Reshaping a helical minibinder against CglE

The target is the bacterial adventurous gliding motility protein CglE, or possibly one domain of it: MLALALALVAAPTLPVTQRGPFVEMQAGPQVLFRGRGMGTGPEVRLDLGLGVTERIALEAWVSGALENAPLRAPGDQSRLGAGLAGRARLFQFDAEGKVALWGRAGAGFAASSPGQSGPLGFGGAQILWQPFVKRFAFGLEADALVLRGGAGFAILPSLRCAL

The starting design is an 89-residue minibinder: DEFLSLDPLKLILDFFFFFFKDSSKDPEVASAFFELYSLFLKFIESNADNPDNDDDDDDDDDEEPEKLFLKAFSVFLELFSAILERSNR

The predicted pose of the binder on its target:
């Protein structure tokens, strides 16, 4: 019984490793609600991460976003951000781990122009698919965003390269 | 399968186009963003589940993913730079 339990825990079935350094580029639409207005536009995020285990990665990120709101206050804004994040594999859809669901959360600071700098946090989930050469993966991430004076959502197609 | 006949990538692109209709105030940002998404779609459509297309008349199949990634990364950096430049105005 104990040997079987240890074998089940210790027997990874993955031909693909998630350990080691990686870079990930993300770009997609975001919507941010501030006061009475809604800003929309692109968000980009560049992640430099380190897979600590097959299930956990730690990251540093930088981002840029535009919040275009021509009809309502506060008007058009741009946003630059930087911070740290972590992700954890929540579920594998297949035995080889080519398609997996990752949970992700990050925090940092955002500089808004016009407007005030302040803390920014995000959390969400990413479906990560590795059908290419094994050093590459692509994903689709959905995030909730919270920052000074607002909250919103982003949907970020993602492209990852293991270094 | 009718569910598979839907093109969710096309729906995502139409969704992005809708959101960027009002965001085209900066044509450099809009152009780079659409170019980047064209590259993402091409990356997906290059069909990594079909690596045996080496016999097509494409002479760099074994390097196509790296080349496409580097091109996407270059356009991504252009997009980020354009957003940064707008932030400084």
């Amino acid at each position: 019984m104990l040997a079987l339990a240890l074998a089940l825990v210790a027997a990874p079935t993955l031909p693909v490793t998630q350990r080691g350094p990686f870079v990930e580029m993300q770009a997609g639409p975001q919507v941010l609600f501030r006061g009475r207005g809604m800003g929309t536009g692109p968000e980009v995020r560049l992640d430099l991460g380190l897979g600590v285990t097959e299930r956990i990665a730690l990251e540093a990120w930088v981002s840029g976003a535009l919040e275009n709101a021509p009809l309502r206050a506060p008007g058009d804004q741009s946003r630059l951000g930087a911070g740290l994040a972590g992700r954890a594999r929540l579920f594998q859809f297949d035995a080889e781990g080519k398609v997996a669901l990752w949970g992700r959360a990050g925090a940092g600071f955002a500089a808004s122009s016009p407007g005030q700098s302040g803390p920014l946090g995000f959390g969400g989930a990413q479906i990560l698919w590795q059908p290419f050469v094994k050093r590459f993966a692509f994903g689709l991430e959905a995030d909730a965003l919270v920052l000074r004076g607002g909250a919103g959502f982003a949907i970020l197609p993602s492209l990852r390269c293991a270094l | 399968d009718e569910f598979l006949s839907l093109d969710p990538l096309k729906l995502i692109l139409d969704f992005f186009f809708f959101f960027f209709k009002d965001s085209s105030k900066d044509p450099e940002v809009a152009s780079a963003f659409f170019e980047l998404y064209s590259l993402f779609l091409k990356f997906i459509e290059s069909n990594a589940d079909n690596p045996d297309n080496d016999d097509d008349d494409d002479d760099d199949d074994d390097e196509e993913p790296e080349k496409l990634f580097l091109k996407a990364f270059s356009v991504f950096l252009e997009l980020f730079s354009a957003i940064l430049e707008r932030s400084n105005r």

The site is a broad, largely nonpolar surface formed mostly by the target's strands. The binder's first helix lies over target Pro29 and Pro42, its second crosses Ala27, Pro157 and Leu159, and its third runs from Phe136 past Met25 and Val44 to Ser78 and Leu80. All structures and effects on binding described here are computational predictions, not measurements. Each mutant is built on the running best and compared with it.

1. Phe40Val, Phe43Ile and Leu84Met together rank worse. In the second helix, the binder's Phe40 reaches target Met25, Pro157 and Leu159, and its Phe43 reaches Phe136 and Leu159. The shorter, branched replacements give these up for target Phe138, while Met84 still meets target Leu80. Lost coverage of this greasy patch is a likely cause.

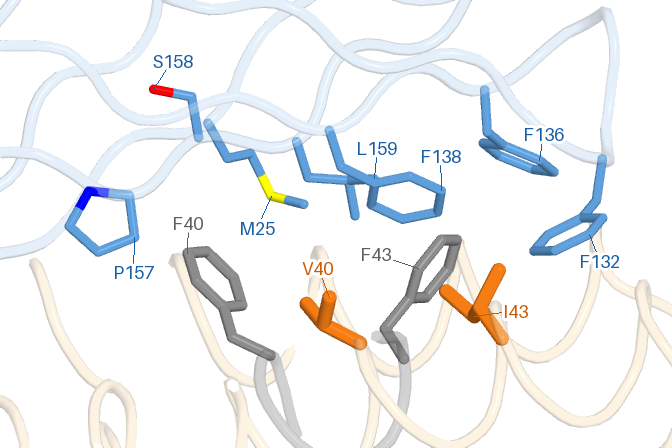
Phe40Val and Phe43Ile near target Met25, Phe136, Phe138, Pro157 and Leu159, with old side chains in gray, new ones in orange and target residues in blue. Only one of the repeated predictions is pictured each time, with dashes for its possible hydrogen bonds; the description keeps to bonds found in a majority of the models.

2. With Asp22Asn, Ile44Gly and Phe73Ile, the modelled interaction gets much weaker. Binder position 22 has no steady contact either way. Glycine at 44 removes the side chain that rested against target Phe138, and may also loosen the second helix. In the third helix, Ile73 keeps target Met25 but no longer reaches Leu46.

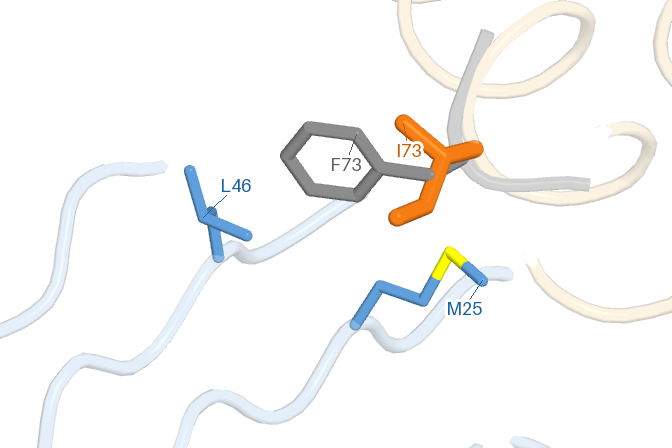
Phe73Ile beside target Met25 and Leu46.

3. Phe40Leu, Phe69Leu and Leu84Phe come out far behind in the prediction. The mutant cannot be placed reliably, so its contacts are unknown. In the running best, Phe69 sits among target Val23, Met25, Phe136, Leu159 and Cys161, and shares Met25 and Leu159 with the binder's Phe40. Shrinking both rings could hollow out this region, though the added bulk at 84 may also matter.

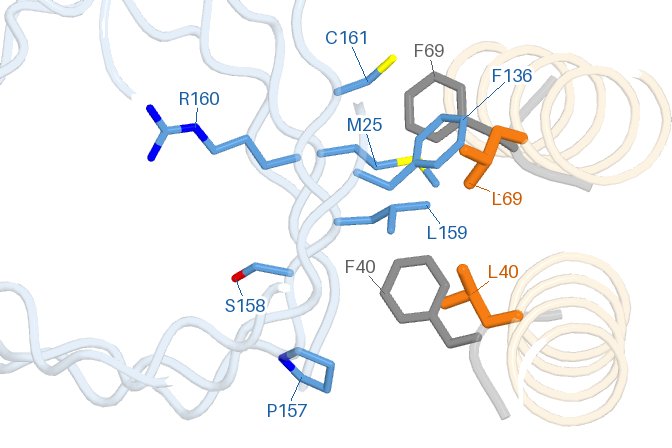
Phe69Leu and Phe40Leu with target Met25, Phe136, Pro157, Leu159 and Cys161.

4. Phe33Met, Ser87Phe and Arg89Gln are favored by the calculation. At the end of the third helix, Ser87 hydrogen-bonds to target Ser78 and touches Leu80. Phe87 spreads over target Ser78, Arg79, Leu80 and Ala111 through Ser113, while its backbone hydrogen-bonds to Ser78 and Ser113. Met33 keeps only target Ala27, and position 89 stays clear of the target. The ring's broader footprint is the likeliest source of the gain, although it is not tested alone. All three substitutions enter the running best.

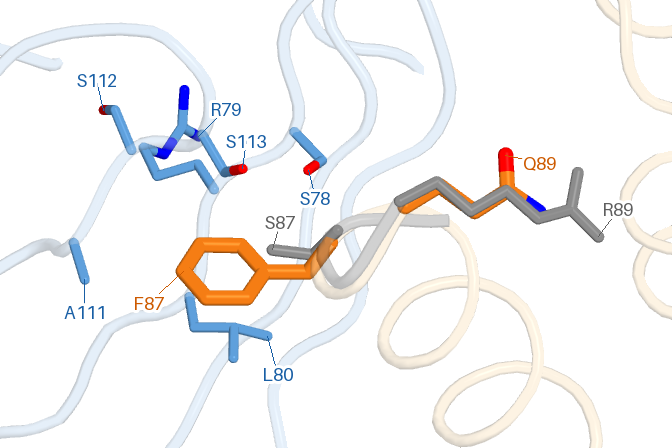
Ser87Phe and Arg89Gln near target Ser78, Arg79, Leu80 and Ala111 through Ser113.

5. Phe19Met, Glu66Tyr, Phe76Lys and Leu84Ala rank far worse. The binder's Phe76 lies against target Met25, Val44, Arg45 and Leu46. Lys76 finds hydrogen bonds to the target backbone at Gln26 and Arg45, but brings a charge into nonpolar surroundings, which is probably costly. Meanwhile Met19 leaves target Pro29, Tyr66 loses the salt bridge to target Arg135, and Ala84 only grazes target Leu80.

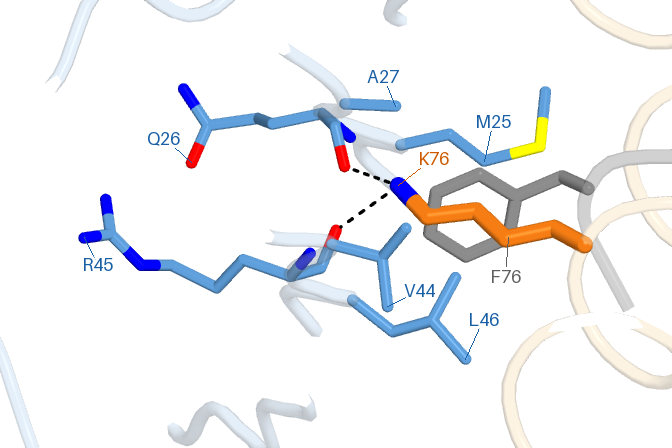
Phe76Lys among target Met25, Gln26, Val44, Arg45 and Leu46.

6. Asp58Glu, Leu70Lys and Arg86Val are predicted to be harmless, with no clear gain. Binder position 58 lies in a loop with no steady target contact. Lys70 gives up leucine's contacts with Leu4, Ala5 and Leu8 in the target's N-terminal helix, and Val86 meets target Leu66 as arginine did. Neither the contact with that helix nor the charge at 86 seems essential. The running best is unchanged.

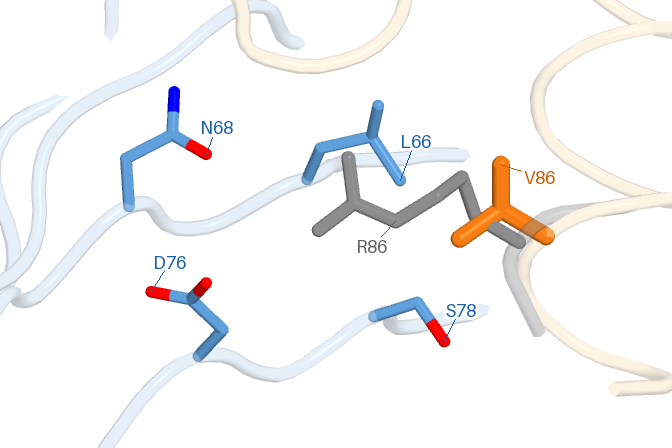
Arg86Val near target Leu66, Asn68, Asp76 and Ser78.

7. Phe40Met, Phe80Leu and Phe87His leave the ranking about level, so none is kept. His87 covers nearly the same target patch as phenylalanine and hydrogen-bonds to Ser78, suggesting that a more polar ring also fits. Met40 retains only target Pro157, and the binder's Leu80 just brushes target Val44 and Val62 through Gly64. The contacts do not explain why this thinner packing costs so little.

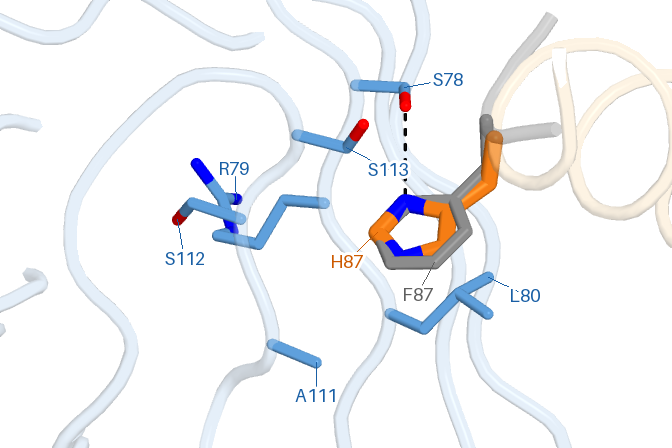
Phe87His against target Ser78, Leu80 and Ala111 through Ser113.

8. The calculation is indifferent to Phe20Val, Pro65Trp and Phe76Ile. Val20 stays on target Pro29 and Pro42 but leaves the neighboring glycines, while Trp65 adds target Phe132 to its contact with Phe136. Ile76 keeps target Met25, Val44 and Leu46, so this position may need nonpolar bulk more than a ring. The binder's Tyr37 also loses its hold on target Ala27, with no net penalty.

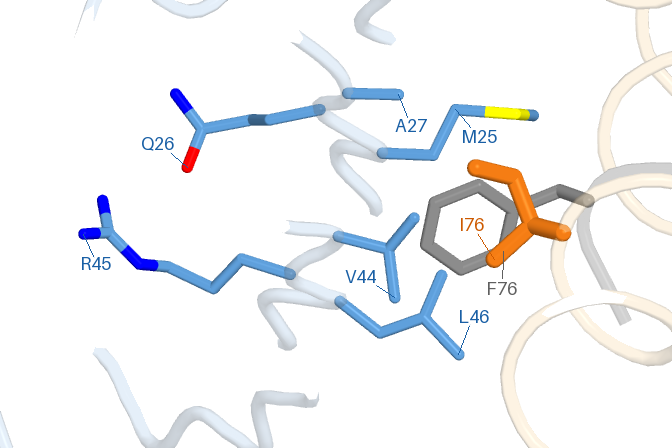
Phe76Ile among target Met25, Val44, Arg45 and Leu46.

9. Phe19Ile, Phe40Leu, Asn47Glu and Phe73Val are predicted to be harmful. Glu47 gains contacts with target Trp129 and Pro131 and a salt bridge to Lys134, but the other positions retreat. Ile19 only skims target Pro29, Leu40 keeps just Leu159, and Val73 keeps just Met25. Like isoleucine earlier, valine at 73 falls short of target Leu46, which may contribute.

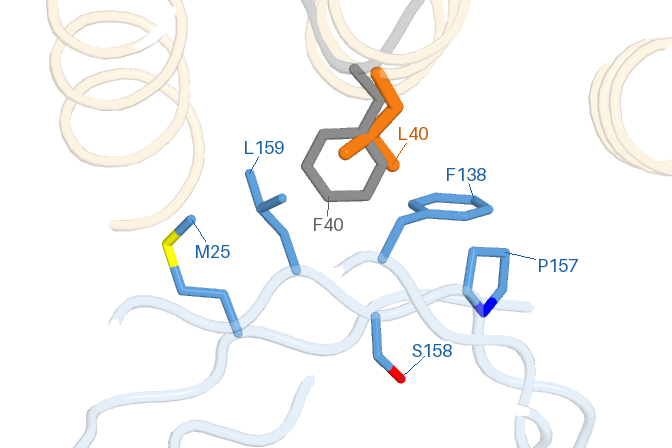
Phe40Leu near target Met25, Pro157 and Leu159.

10. Phe16Leu, Phe19Tyr, Phe43Met and Asn47Tyr come out ahead in the prediction. At the end of the second helix, Asn47 hardly reaches the target, whereas Tyr47 lies against target Pro131, Lys134, Phe136 and Phe138. Flexible Met43 preserves the contacts with target Phe136, Phe138 and Leu159. Leu16 still meets target Pro29 and Pro157, and Tyr19 sits lightly by Pro29 and Thr40. The surface newly covered by Tyr47 is the most plausible benefit, though it cannot be separated from the rest. All four substitutions are carried forward.

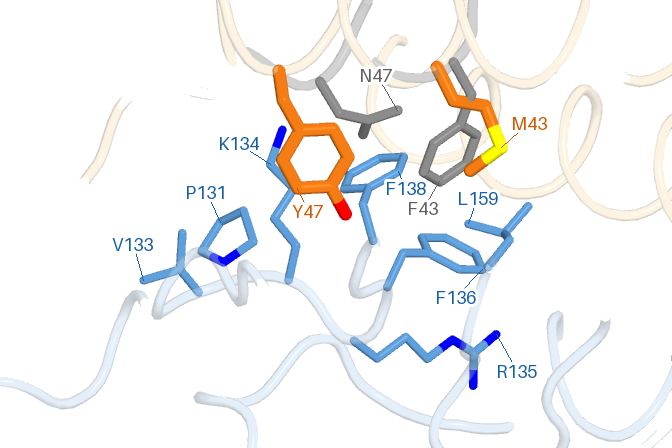
Asn47Tyr and Phe43Met near target Pro131, Lys134, Phe136, Phe138 and Leu159.

11. Leu4Glu, Phe40Met, Phe76Ile and Phe80Leu rank about the same as the running best. The binder's Glu4 puts a negative charge near target Asp94, which would normally be unwelcome. Met40 holds target Pro157 and Leu159, Ile76 holds Met25 and Val44, and the binder's Leu80 holds Val44 and Ser63. These smaller nonpolar side chains again appear adequate, without offering an advantage.

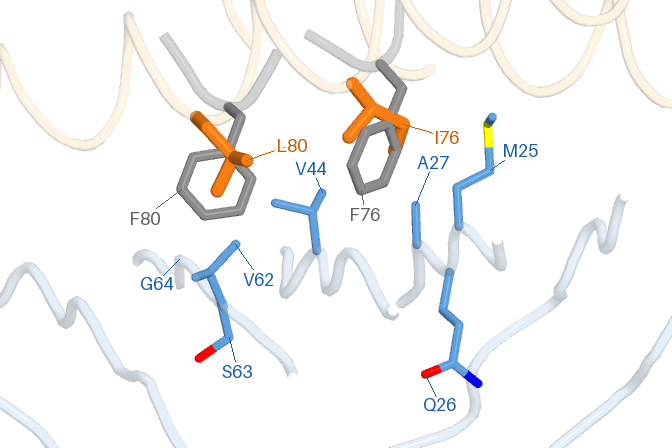
Phe76Ile and Phe80Leu along target Met25, Val44, Val62 and Ser63.

12. Phe40Leu, Tyr47Ser, Leu79Glu and Phe80Asn are strongly disfavored by the calculation, and no dependable binding position emerges. Ser47 removes the ring that covered target Pro131 and Phe136, while Glu79 and Asn80 put polar groups where the binder covered target Val44. Either change could be costly. Leucine at 40 again appears in a mutant that falls behind, but never on its own.

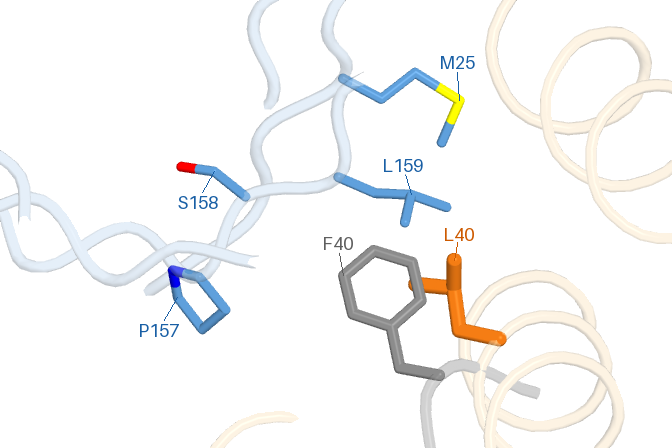
Phe40Leu with target Met25, Pro157, Ser158 and Leu159.

13. The modelled interaction gets weaker with Phe3Met, Phe20Leu, Tyr37Asp and Phe69Met. The binder's Tyr37 touches target Ala27 and Pro157 and hydrogen-bonds to the Ala27 backbone, whereas short, charged Asp37 makes no steady contact. Met69 keeps target Met25, Phe136, Leu159 and Cys161 but loses the target's N-terminal helix. Met3 leaves target Phe93, and Leu20 keeps its predecessor's contacts. Positions 37 and 69 are both reasonable suspects.

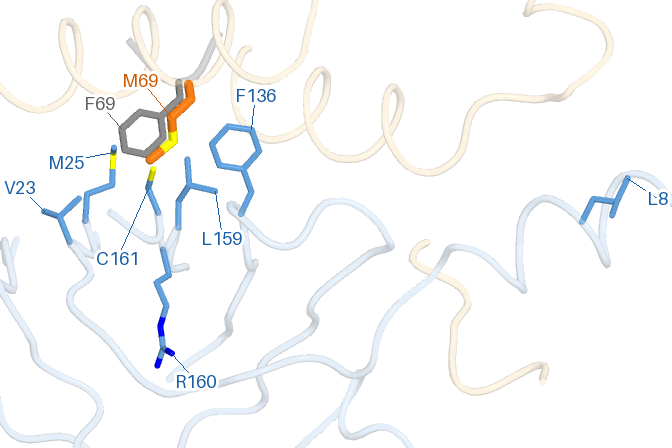
Phe69Met among target Leu8, Met25, Phe136, Leu159 and Cys161.

14. Phe73Tyr, Ser74Met and Phe76Ile make no clear difference to the prediction. Tyr73 loses target Met1 and Leu4 but still spans Met25 and Leu46, which the branched residues tried there could not do. Met74 makes no steady contact, and Ile76 again sits against target Met25, Val44 and Leu46. The running best stands.

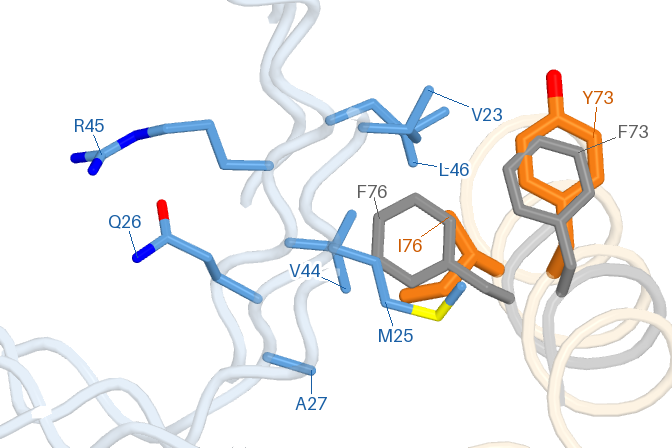
Phe76Ile and Phe73Tyr near target Met25, Val44 and Leu46.

15. Leu9Trp, Leu16His, Phe40Trp and Glu66Ile rank worse, and the contacts offer no clear reason. Trp40 and Ile66 meet the same target residues as before. Trp9 trades target Leu140 for Gly139 and Pro157, and His16 stays on Pro29 and Pro157. The extra bulk may displace the binder's N-terminal stretch, which loses some contact with target Asp94 and Trp129.

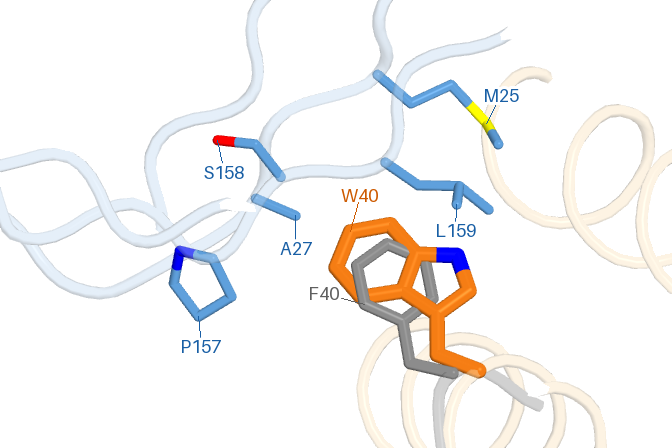
Phe40Trp against target Met25, Pro157, Ser158 and Leu159.

16. Phe73Met, Phe76Leu, Arg86Asn and Phe87Tyr come out even in the prediction and are not kept. Met73 reproduces the ring's contacts, including target Leu46, suggesting that reach matters more than aromaticity there. Leu76 keeps target Met25, Val44 and Leu46, and Asn86 stays against target Leu66. Tyr87 covers much the same patch as phenylalanine and retains its backbone hydrogen bond to target Ser113.

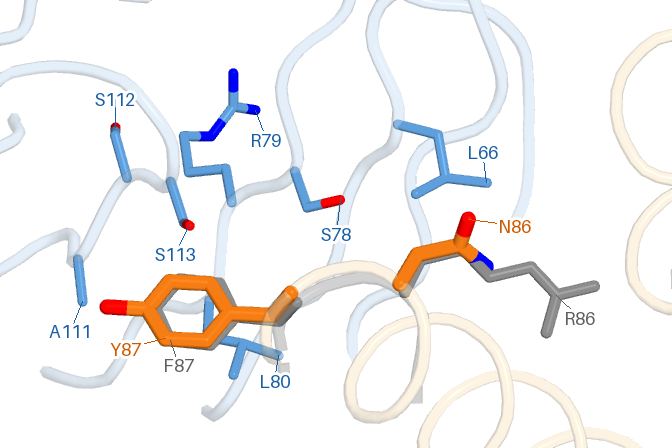
Phe87Tyr and Arg86Asn near target Leu66, Ser78, Leu80 and Ala111 through Ser113.

17. Ser5Gly, Tyr37Asp, Glu66Thr and Phe76Ile are disfavored by the calculation. Gly5 loses a backbone hydrogen bond to target Trp129, Asp37 again makes no steady contact, and Thr66 leaves target Leu8 and only grazes Phe136. Ile76 keeps its usual nonpolar neighbors and has been tolerated in other mutants, so the cost probably lies among the other substitutions.

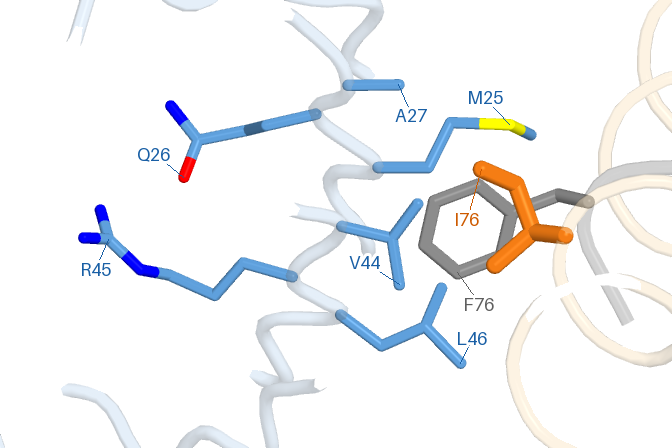
Phe76Ile beside target Met25, Val44, Arg45 and Leu46.

The best design overall is mutant 10, which ranks better than the start and has a confidently predicted interface. It carries Phe16Leu, Phe19Tyr, Phe33Met, Phe43Met, Asn47Tyr, Ser87Phe and Arg89Gln.

Its sequence is: DEFLSLDPLKLILDFLFFYFKDSSKDPEVASAMFELYSLFLKMIESYADNPDNDDDDDDDDDEEPEKLFLKAFSVFLELFSAILERFNQ

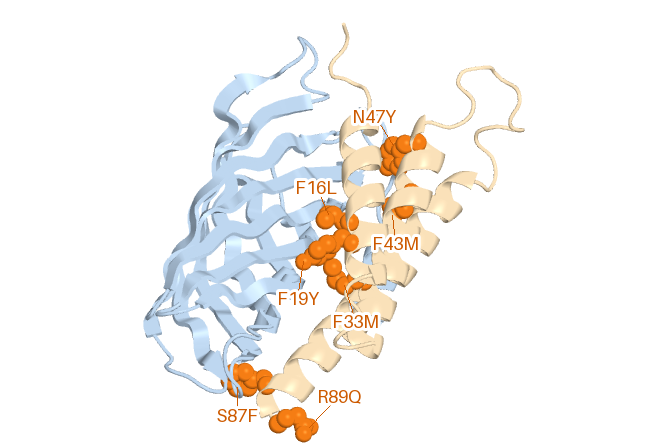
The final complex, with the target in pale blue, the binder in pale orange and side chains that differ from the start as orange spheres.

For CglE, the predictions favor broad nonpolar coverage of the strands with a ring at each end, though every preference is inferred from grouped substitutions. The binder's Phe40, Phe69, Phe73 and Phe76 form the center around target Met25. Phenylalanine is the best-supported choice at 69. Position 40 also accepts methionine, 73 accepts tyrosine or methionine long enough to reach target Leu46, and 76 accepts isoleucine or leucine. Phenylalanine or leucine suits binder position 80 over target Val44, and Met43 and Ile44 cover the area around target Phe138. At the ends, the calculation favors designs with Tyr47 against target Pro131 and Phe136, and with a ring at 87 over target Ser78 and Leu80, whether phenylalanine, tyrosine or histidine. Binder positions 70 and 86 appear more forgiving.

The predictions argue against charged or small polar side chains at binder positions 37, 76, 79 and 80, glycine at 44, and short branched residues at 73. Valine, leucine and tryptophan at 40 appear only in mutants that fall behind, as do replacements for Glu66 and Leu84, so these too call for caution.